# Nanobody mutations against an Enterobacteriaceae molecular chaperone

The site on this Enterobacteriaceae molecular chaperone posed a problem of mixed chemistry. Hydrophobic side chains lay exposed on its strands beside a lysine and a glutamine, while a nearby helical stretch set an isoleucine among glutamates. A binder had to cover greasy surface while accommodating charges of both signs.

Target sequence: MNKIFFYLLLCVVSTAHSAINLGQTRVIYNENDKAAMFDVNNNTDKPYMVQTWLDNGNPDETPANLPMLITPPILKLDGHKSAVLRAIYQGNGFPEDVESVVWINVQEIPTIENEENTLQLAQRIRIKLFYRPVGLNMTLPEAVEKLQWQCHGHTLRAINATPLHISLTQLHINGQNIDADMVNPHDERTFALSQQKVSHIGFSWVDDYGGTNAVNNIPVSCN

Starting nanobody sequence: QVQLQESGGGLVQAGDSLRLSCAASGRTISSLVMGWFRQAPGKEREFVAASGRSTYYADSVKGRFTISRNNAKNTVYLQMNSLKPEDTAVYYCVATTYDVEGLAQYPEVYQYWGQGTQVTVSS

Every structure and effect on binding here was a computed, presumably reasonable guess, and none was measured. Residues were numbered sequentially along each chain, without an antibody scheme. Each design was built on and compared with the best so far, called the reference.

## p.Ser31Arg

Binder Ser31, in CDR1, had no assignable contacts because the starting nanobody could not be placed reliably on the target. Predicted affinity was higher with arginine, and this design became the reference. Arg31 only grazed target Ile112 and Asn114, so the benefit may have come from longer-range attraction to the neighbouring glutamates.

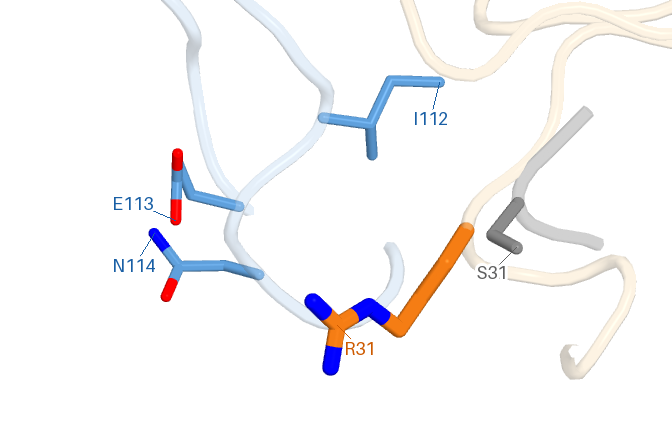
Mutation p.Ser31Arg, with the old side chain in gray, the new one in orange, and target Ile112, Glu113 and Asn114 in blue. In every panel, a dashed line is a polar contact in that particular model; the discussion ignores those that don't recur across predictions.

## p.Arg53Ile + p.Tyr98Trp

Binder Arg53 in CDR2 had no consistent partner, whereas Tyr98 in CDR3 lay against target Pro47, Tyr48, Met49 and Thr111. The pair gave far lower predicted affinity and was dropped. No reliable placement remained. The larger indole may have fitted poorly, or losing a positive charge may have mattered near this acidic site.

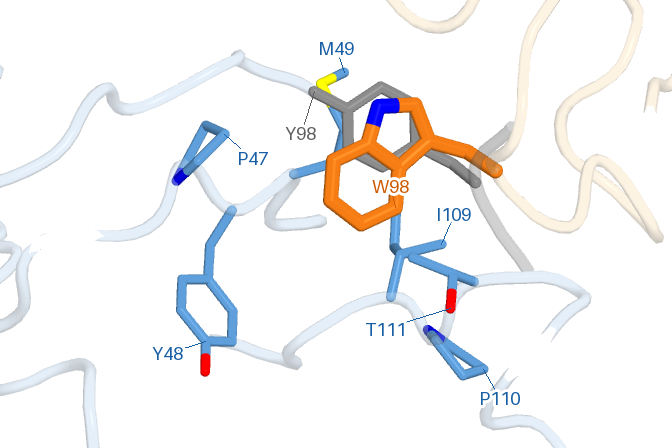
Mutation p.Tyr98Trp among target Pro47, Tyr48, Met49 and Thr111.

## p.Leu32Arg + p.Gln111Leu

In the binder, CDR1 Leu32 brushed target Ile112, and CDR3 Gln111 made no lasting contact. Predicted affinity fell far lower, leaving the reference unchanged. The complex became too uncertain for contacts to explain the loss or single out either mutation.

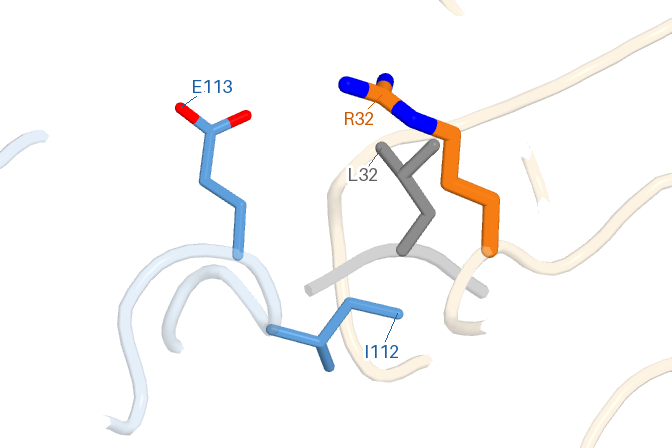
Mutation p.Leu32Arg beside target Ile112 and Glu113.

## p.Gly52Leu + p.Tyr106Met

Binder Gly52 in CDR2 lacked a regular contact, while Tyr106 in CDR3 rested on target Ile74. Together the mutations yielded higher predicted affinity, and both were carried forward. Leu52 now covered target Ile112, Met106 stayed on Ile74, and binder Val100 met target Ile109. Burying an exposed isoleucine was a plausible benefit, although the flexible methionine could also have contributed.

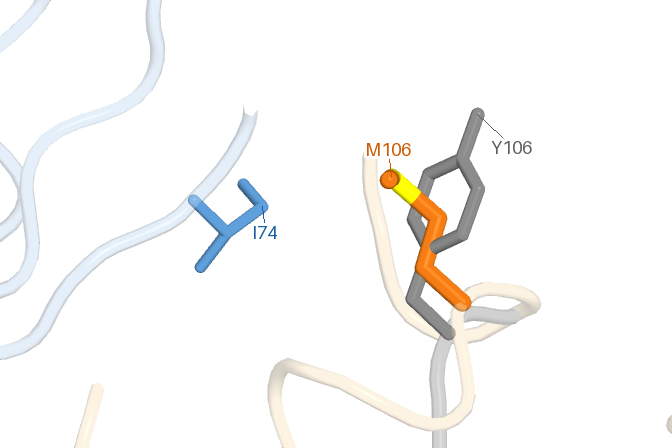
Mutation p.Tyr106Met next to target Ile74.

## p.Leu103Phe

Leu103, in the binder's CDR3, sat against target Gln51. With phenylalanine, predicted affinity was far lower, so leucine stayed. The nanobody no longer settled into a dependable position, perhaps because a broad, rigid ring was hard to accommodate there.

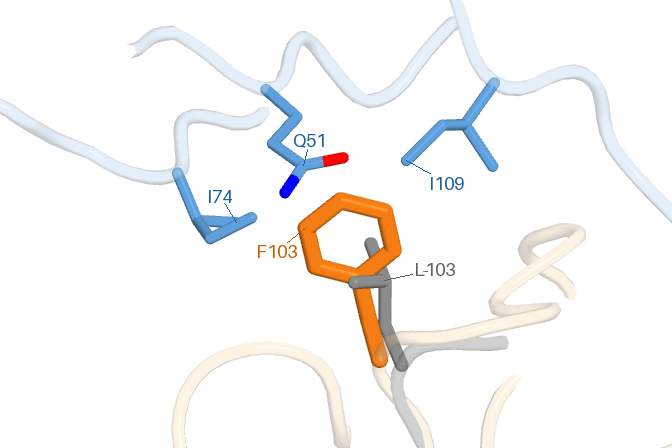
Mutation p.Leu103Phe laid onto the earlier design's pose, with target Gln51, Ile74 and Ile109.

## p.Gln111Glu

In the current reference, binder Gln111 just reached target Lys76. Glutamate gave far higher predicted affinity and entered the reference. Glu111 formed a salt bridge with Lys76, the likely source of the gain, since the mutation added charge with little change in size.

Contacts shifted elsewhere too. Binder Arg27 and Arg31 formed salt bridges with target Glu113 and Glu116, respectively, so complementary charges now flanked the hydrophobic patch. These gains apparently outweighed binder Val100 leaving target Ile109 and binder Asp99 approaching the like charge of target Glu115.

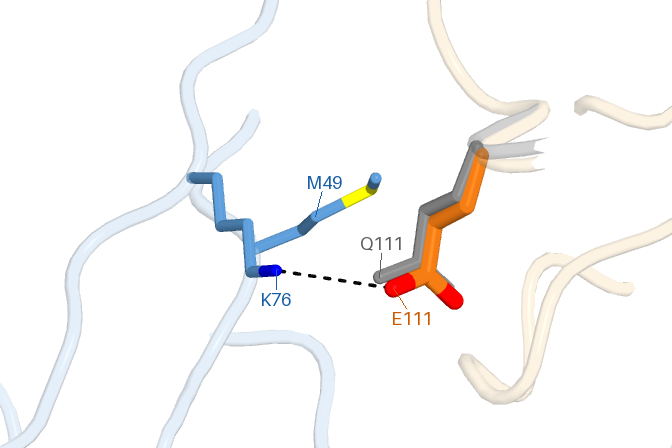
Mutation p.Gln111Glu with target Met49 and Lys76.

## p.Leu32Phe + p.Asp99Met

Binder Leu32 skimmed target Ile112. Asp99, in CDR3, shared a backbone hydrogen bond with target Pro110 and lay against Ile112 and the similarly charged Glu115. Predicted affinity came out lower, and neither mutation was kept. Phe32 remained peripheral and Met99 preserved the bond and packing, but binder Arg27 lost target Glu113 and binder Tyr98 lost target Pro47. Any relief of charge repulsion seemed insufficient to offset the pair's costs.

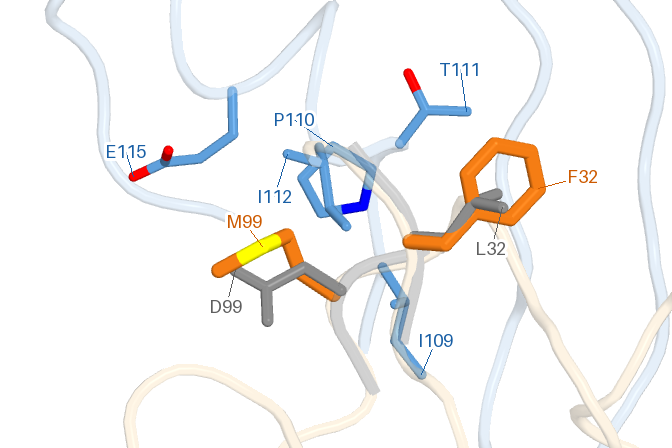
Mutations p.Leu32Phe + p.Asp99Met near target Pro110, Ile112 and Glu115.

## p.Leu103Phe with binder Glu111 present

Binder Leu103 still leaned on target Gln51 when phenylalanine was tried on the newer reference. Predicted affinity was again lower, and leucine was retained. This time the ring could be placed, touching target Gln51, Gln107 and Ile109. The wider contact did not explain the loss, though both attempts suggested that leucine's shape fitted better.

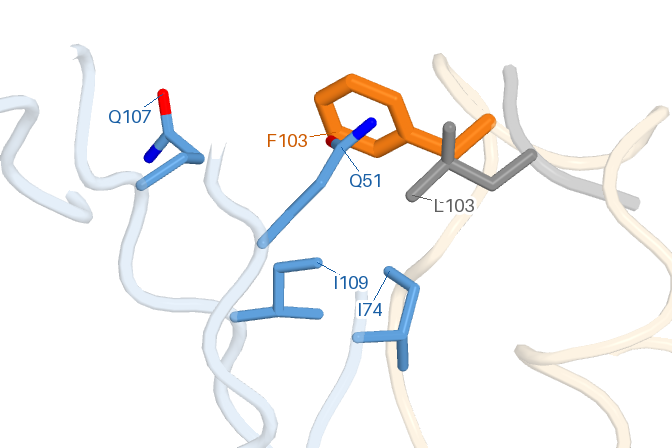
Mutation p.Leu103Phe with target Gln51, Ile74, Gln107 and Ile109.

## p.Tyr98Trp + p.Val109Met

Binder Tyr98 nestled among target Pro47, Tyr48, Met49, Lys76 and Thr111, while CDR3 Val109 touched target Ile74. This design had far lower predicted affinity and was set aside. Trp98 added target Pro110, and Met109 added target Met49 and Ile109, but the salt bridges from binder Arg27 and Glu111 disappeared. Extra bulk at either position may have pushed those charges out of register.

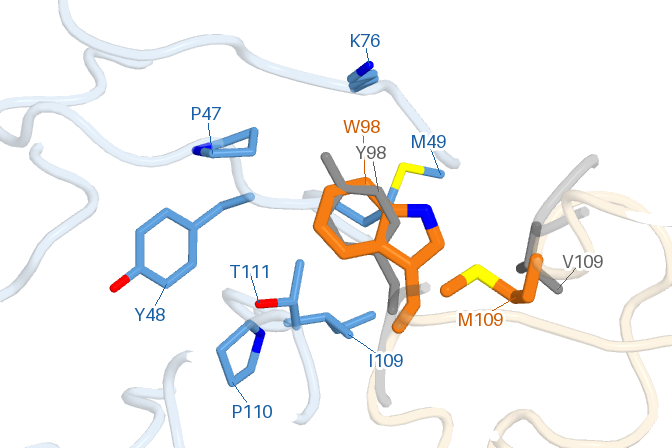
Mutations p.Tyr98Trp + p.Val109Met among target Tyr48, Met49, Lys76, Ile109 and Pro110.

## p.Met106Tyr + p.Val109Ile

Binder Met106 and Val109 both bore on target Ile74. Replacing them left predicted affinity lower, so the reference stood. Tyr106 contacted target Pro73 and Ile74, while the binder's new Ile109 sat on target Ile109 instead of Ile74. Binder Arg53 gained a salt bridge to target Glu115, but both CDR1 bridges were lost, suggesting an unfavorable shift of the whole interface.

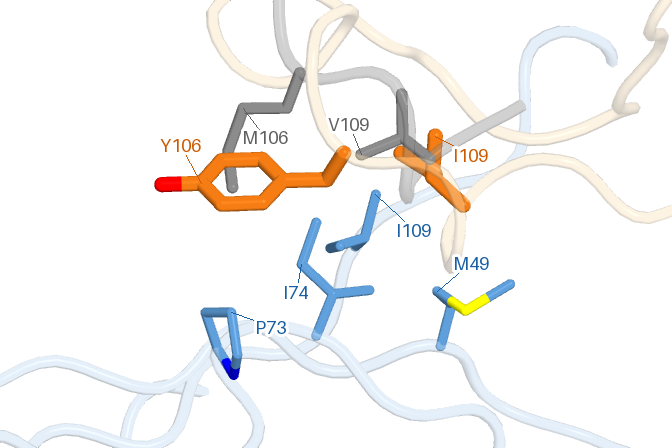
Mutations p.Met106Tyr + p.Val109Ile with target Met49, Pro73, Ile74 and Ile109.

## p.Leu32Val

Binder Leu32 made only glancing contact with target Ile112. Predicted affinity was essentially unchanged with valine, which was not adopted. Val32 touched Ile112 just as lightly, and binder Arg31 now lay against that residue. This peripheral position apparently tolerated a smaller aliphatic group.

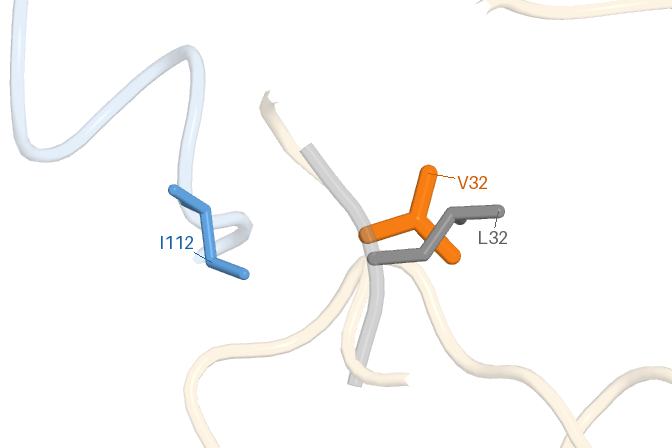
Mutation p.Leu32Val beside target Ile112.

## p.Val109Leu

Binder Val109, resting on target Ile74, was enlarged by one carbon. Far lower predicted affinity followed, and valine remained. Leu109 reached target Met49 and Ile109 as well as Ile74, yet binder Arg27, Tyr98 and Asp99 parted from target Glu113, Lys76 and Ile112, respectively. The longer side chain probably changed how the nanobody was seated.

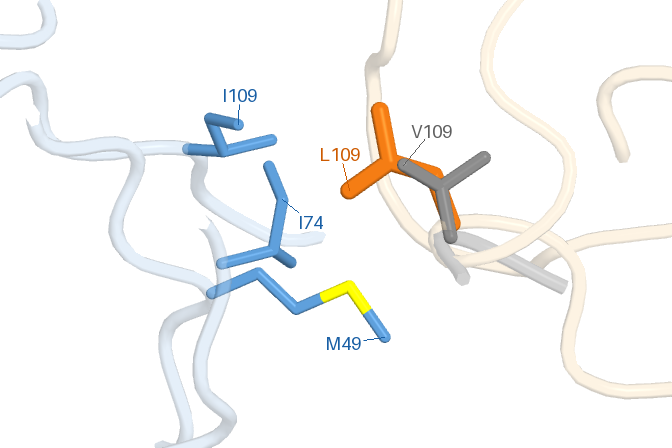
Mutation p.Val109Leu with target Met49, Ile74 and Ile109.

## p.Val109Gly

Here the binder's Val109 side chain, a partner of target Ile74, was removed. Predicted affinity was far lower, and the design was discarded. Gly109 scarcely reached target Met49, and binder Arg27 lost its salt bridge. Missing hydrophobic contact and a looser backbone were plausible causes, implying that the position needed a particular fit and did not simply reward smallness.

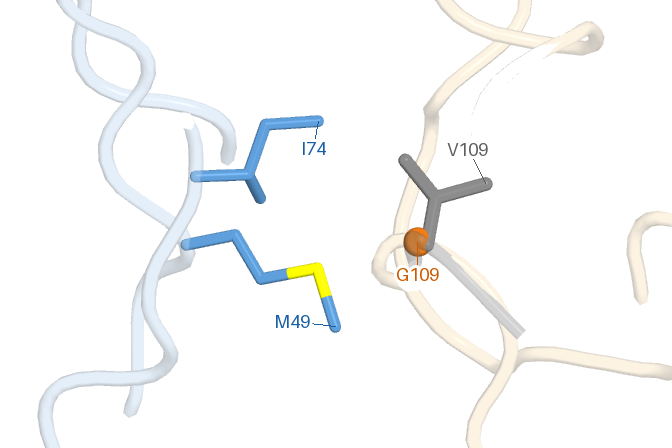
Mutation p.Val109Gly near target Met49 and Ile74.

## p.Met106Leu + p.Val109Leu

Leucines replaced binder Met106 and Val109, both neighbours of target Ile74. The result was lower predicted affinity, and the reference held. Both leucines touched Ile74, with Leu109 extending to target Met49 and Ile109. Binder Arg27 again lost target Glu113, and binder Asp99 lost target Ile112. The penalty was milder than for p.Val109Leu alone, so Leu106 may have partly compensated.

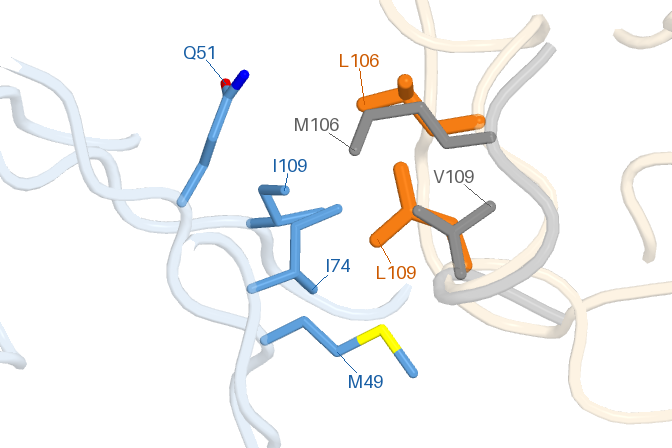
Mutations p.Met106Leu + p.Val109Leu with target Met49, Gln51, Ile74 and Ile109.

## p.Val109Phe

An aromatic residue took the place of binder Val109 against target Ile74. It drove predicted affinity far lower and was not retained. Phe109 spanned target Met49, Ile74 and Ile109, while binder Arg27 lost its bridge to target Glu113. That bridge vanished in every design that replaced Val109, suggesting that fit here influenced the placement of CDR1.

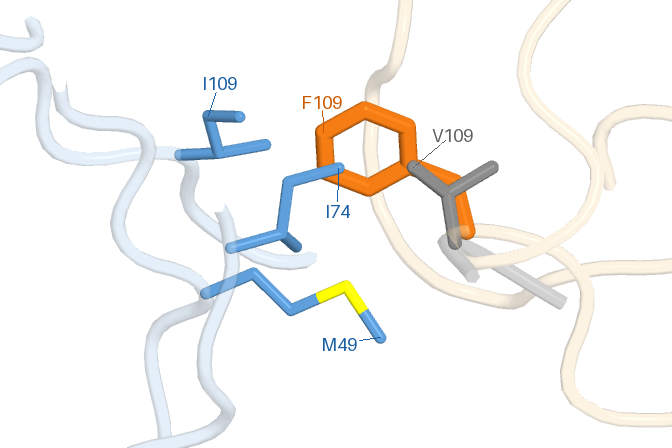
Mutation p.Val109Phe among target Met49, Ile74 and Ile109.

## p.Leu52His + p.Thr97Tyr

Binder Leu52 covered target Ile112, whose backbone was hydrogen-bonded to that of CDR3 Thr97. Predicted affinity proved lower, and both mutations were rejected. His52 hardly met Ile112, while Tyr97 kept the bond and added contact with target Thr111. Binder Glu111 also lost target Lys76. Poorer hydrophobic cover or the missing salt bridge could have been responsible, but neither mutation was tested alone.

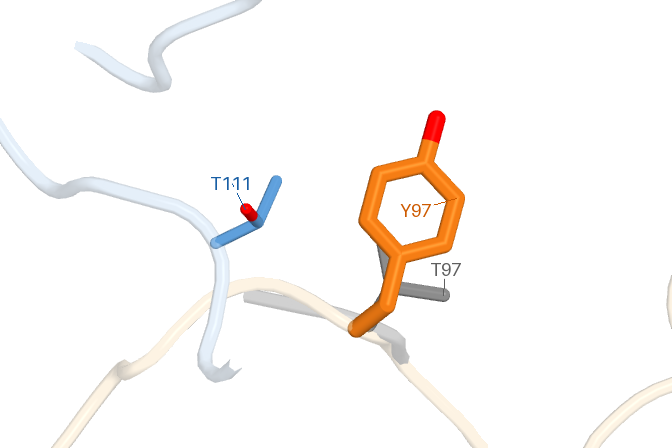
Mutation p.Thr97Tyr beside target Thr111.

## p.Ser31Arg + p.Gly52Leu + p.Tyr106Met + p.Gln111Glu

The best design overall carried these four mutations. Its predicted affinity was far higher than that of the start, although the modelled interface was only moderately certain.

Final nanobody sequence: QVQLQESGGGLVQAGDSLRLSCAASGRTISRLVMGWFRQAPGKEREFVAASLRSTYYADSVKGRFTISRNNAKNTVYLQMNSLKPEDTAVYYCVATTYDVEGLAQMPEVYEYWGQGTQVTVSS

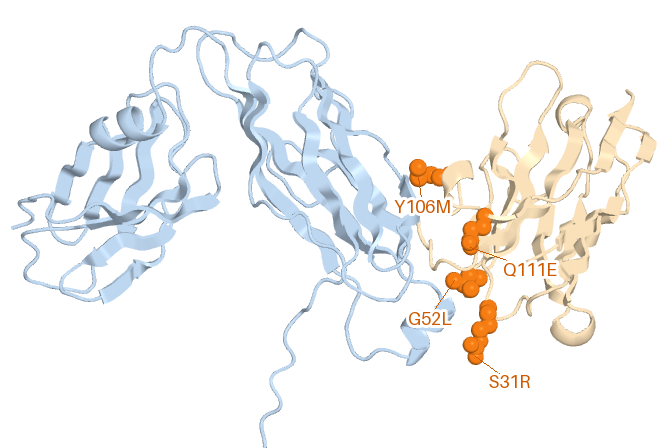
The whole final complex, with the target in pale blue, the binder in pale orange, and side chains that differ from the start as orange spheres.

## What the predictions favored

The predictions favored a closely fitted hydrophobic centre flanked by complementary charges. The clearest single gain came from glutamate at binder position 111, facing target Lys76. Across the site, binder Arg27 and Arg31 matched target Glu113 and Glu116.

Between them, binder Tyr98 occupied the surface around target Tyr48 and Met49, while binder Thr97 and Asp99 paired through their backbones with target Ile112 and Pro110. The preferred nonpolar cover came from binder Leu52 on target Ile112, Leu103 on target Gln51, and Met106 and Val109 on target Ile74. Binder position 32 accepted leucine or valine.

The predictions argued against enlarging or removing the binder's Val109 side chain and against phenylalanine at 103. Tryptophan at 98 was also disfavored, though only tested in combination. Added bulk often touched more of the target while costing salt bridges, so the favored side chains were those that filled the centre and left the charges paired on both sides.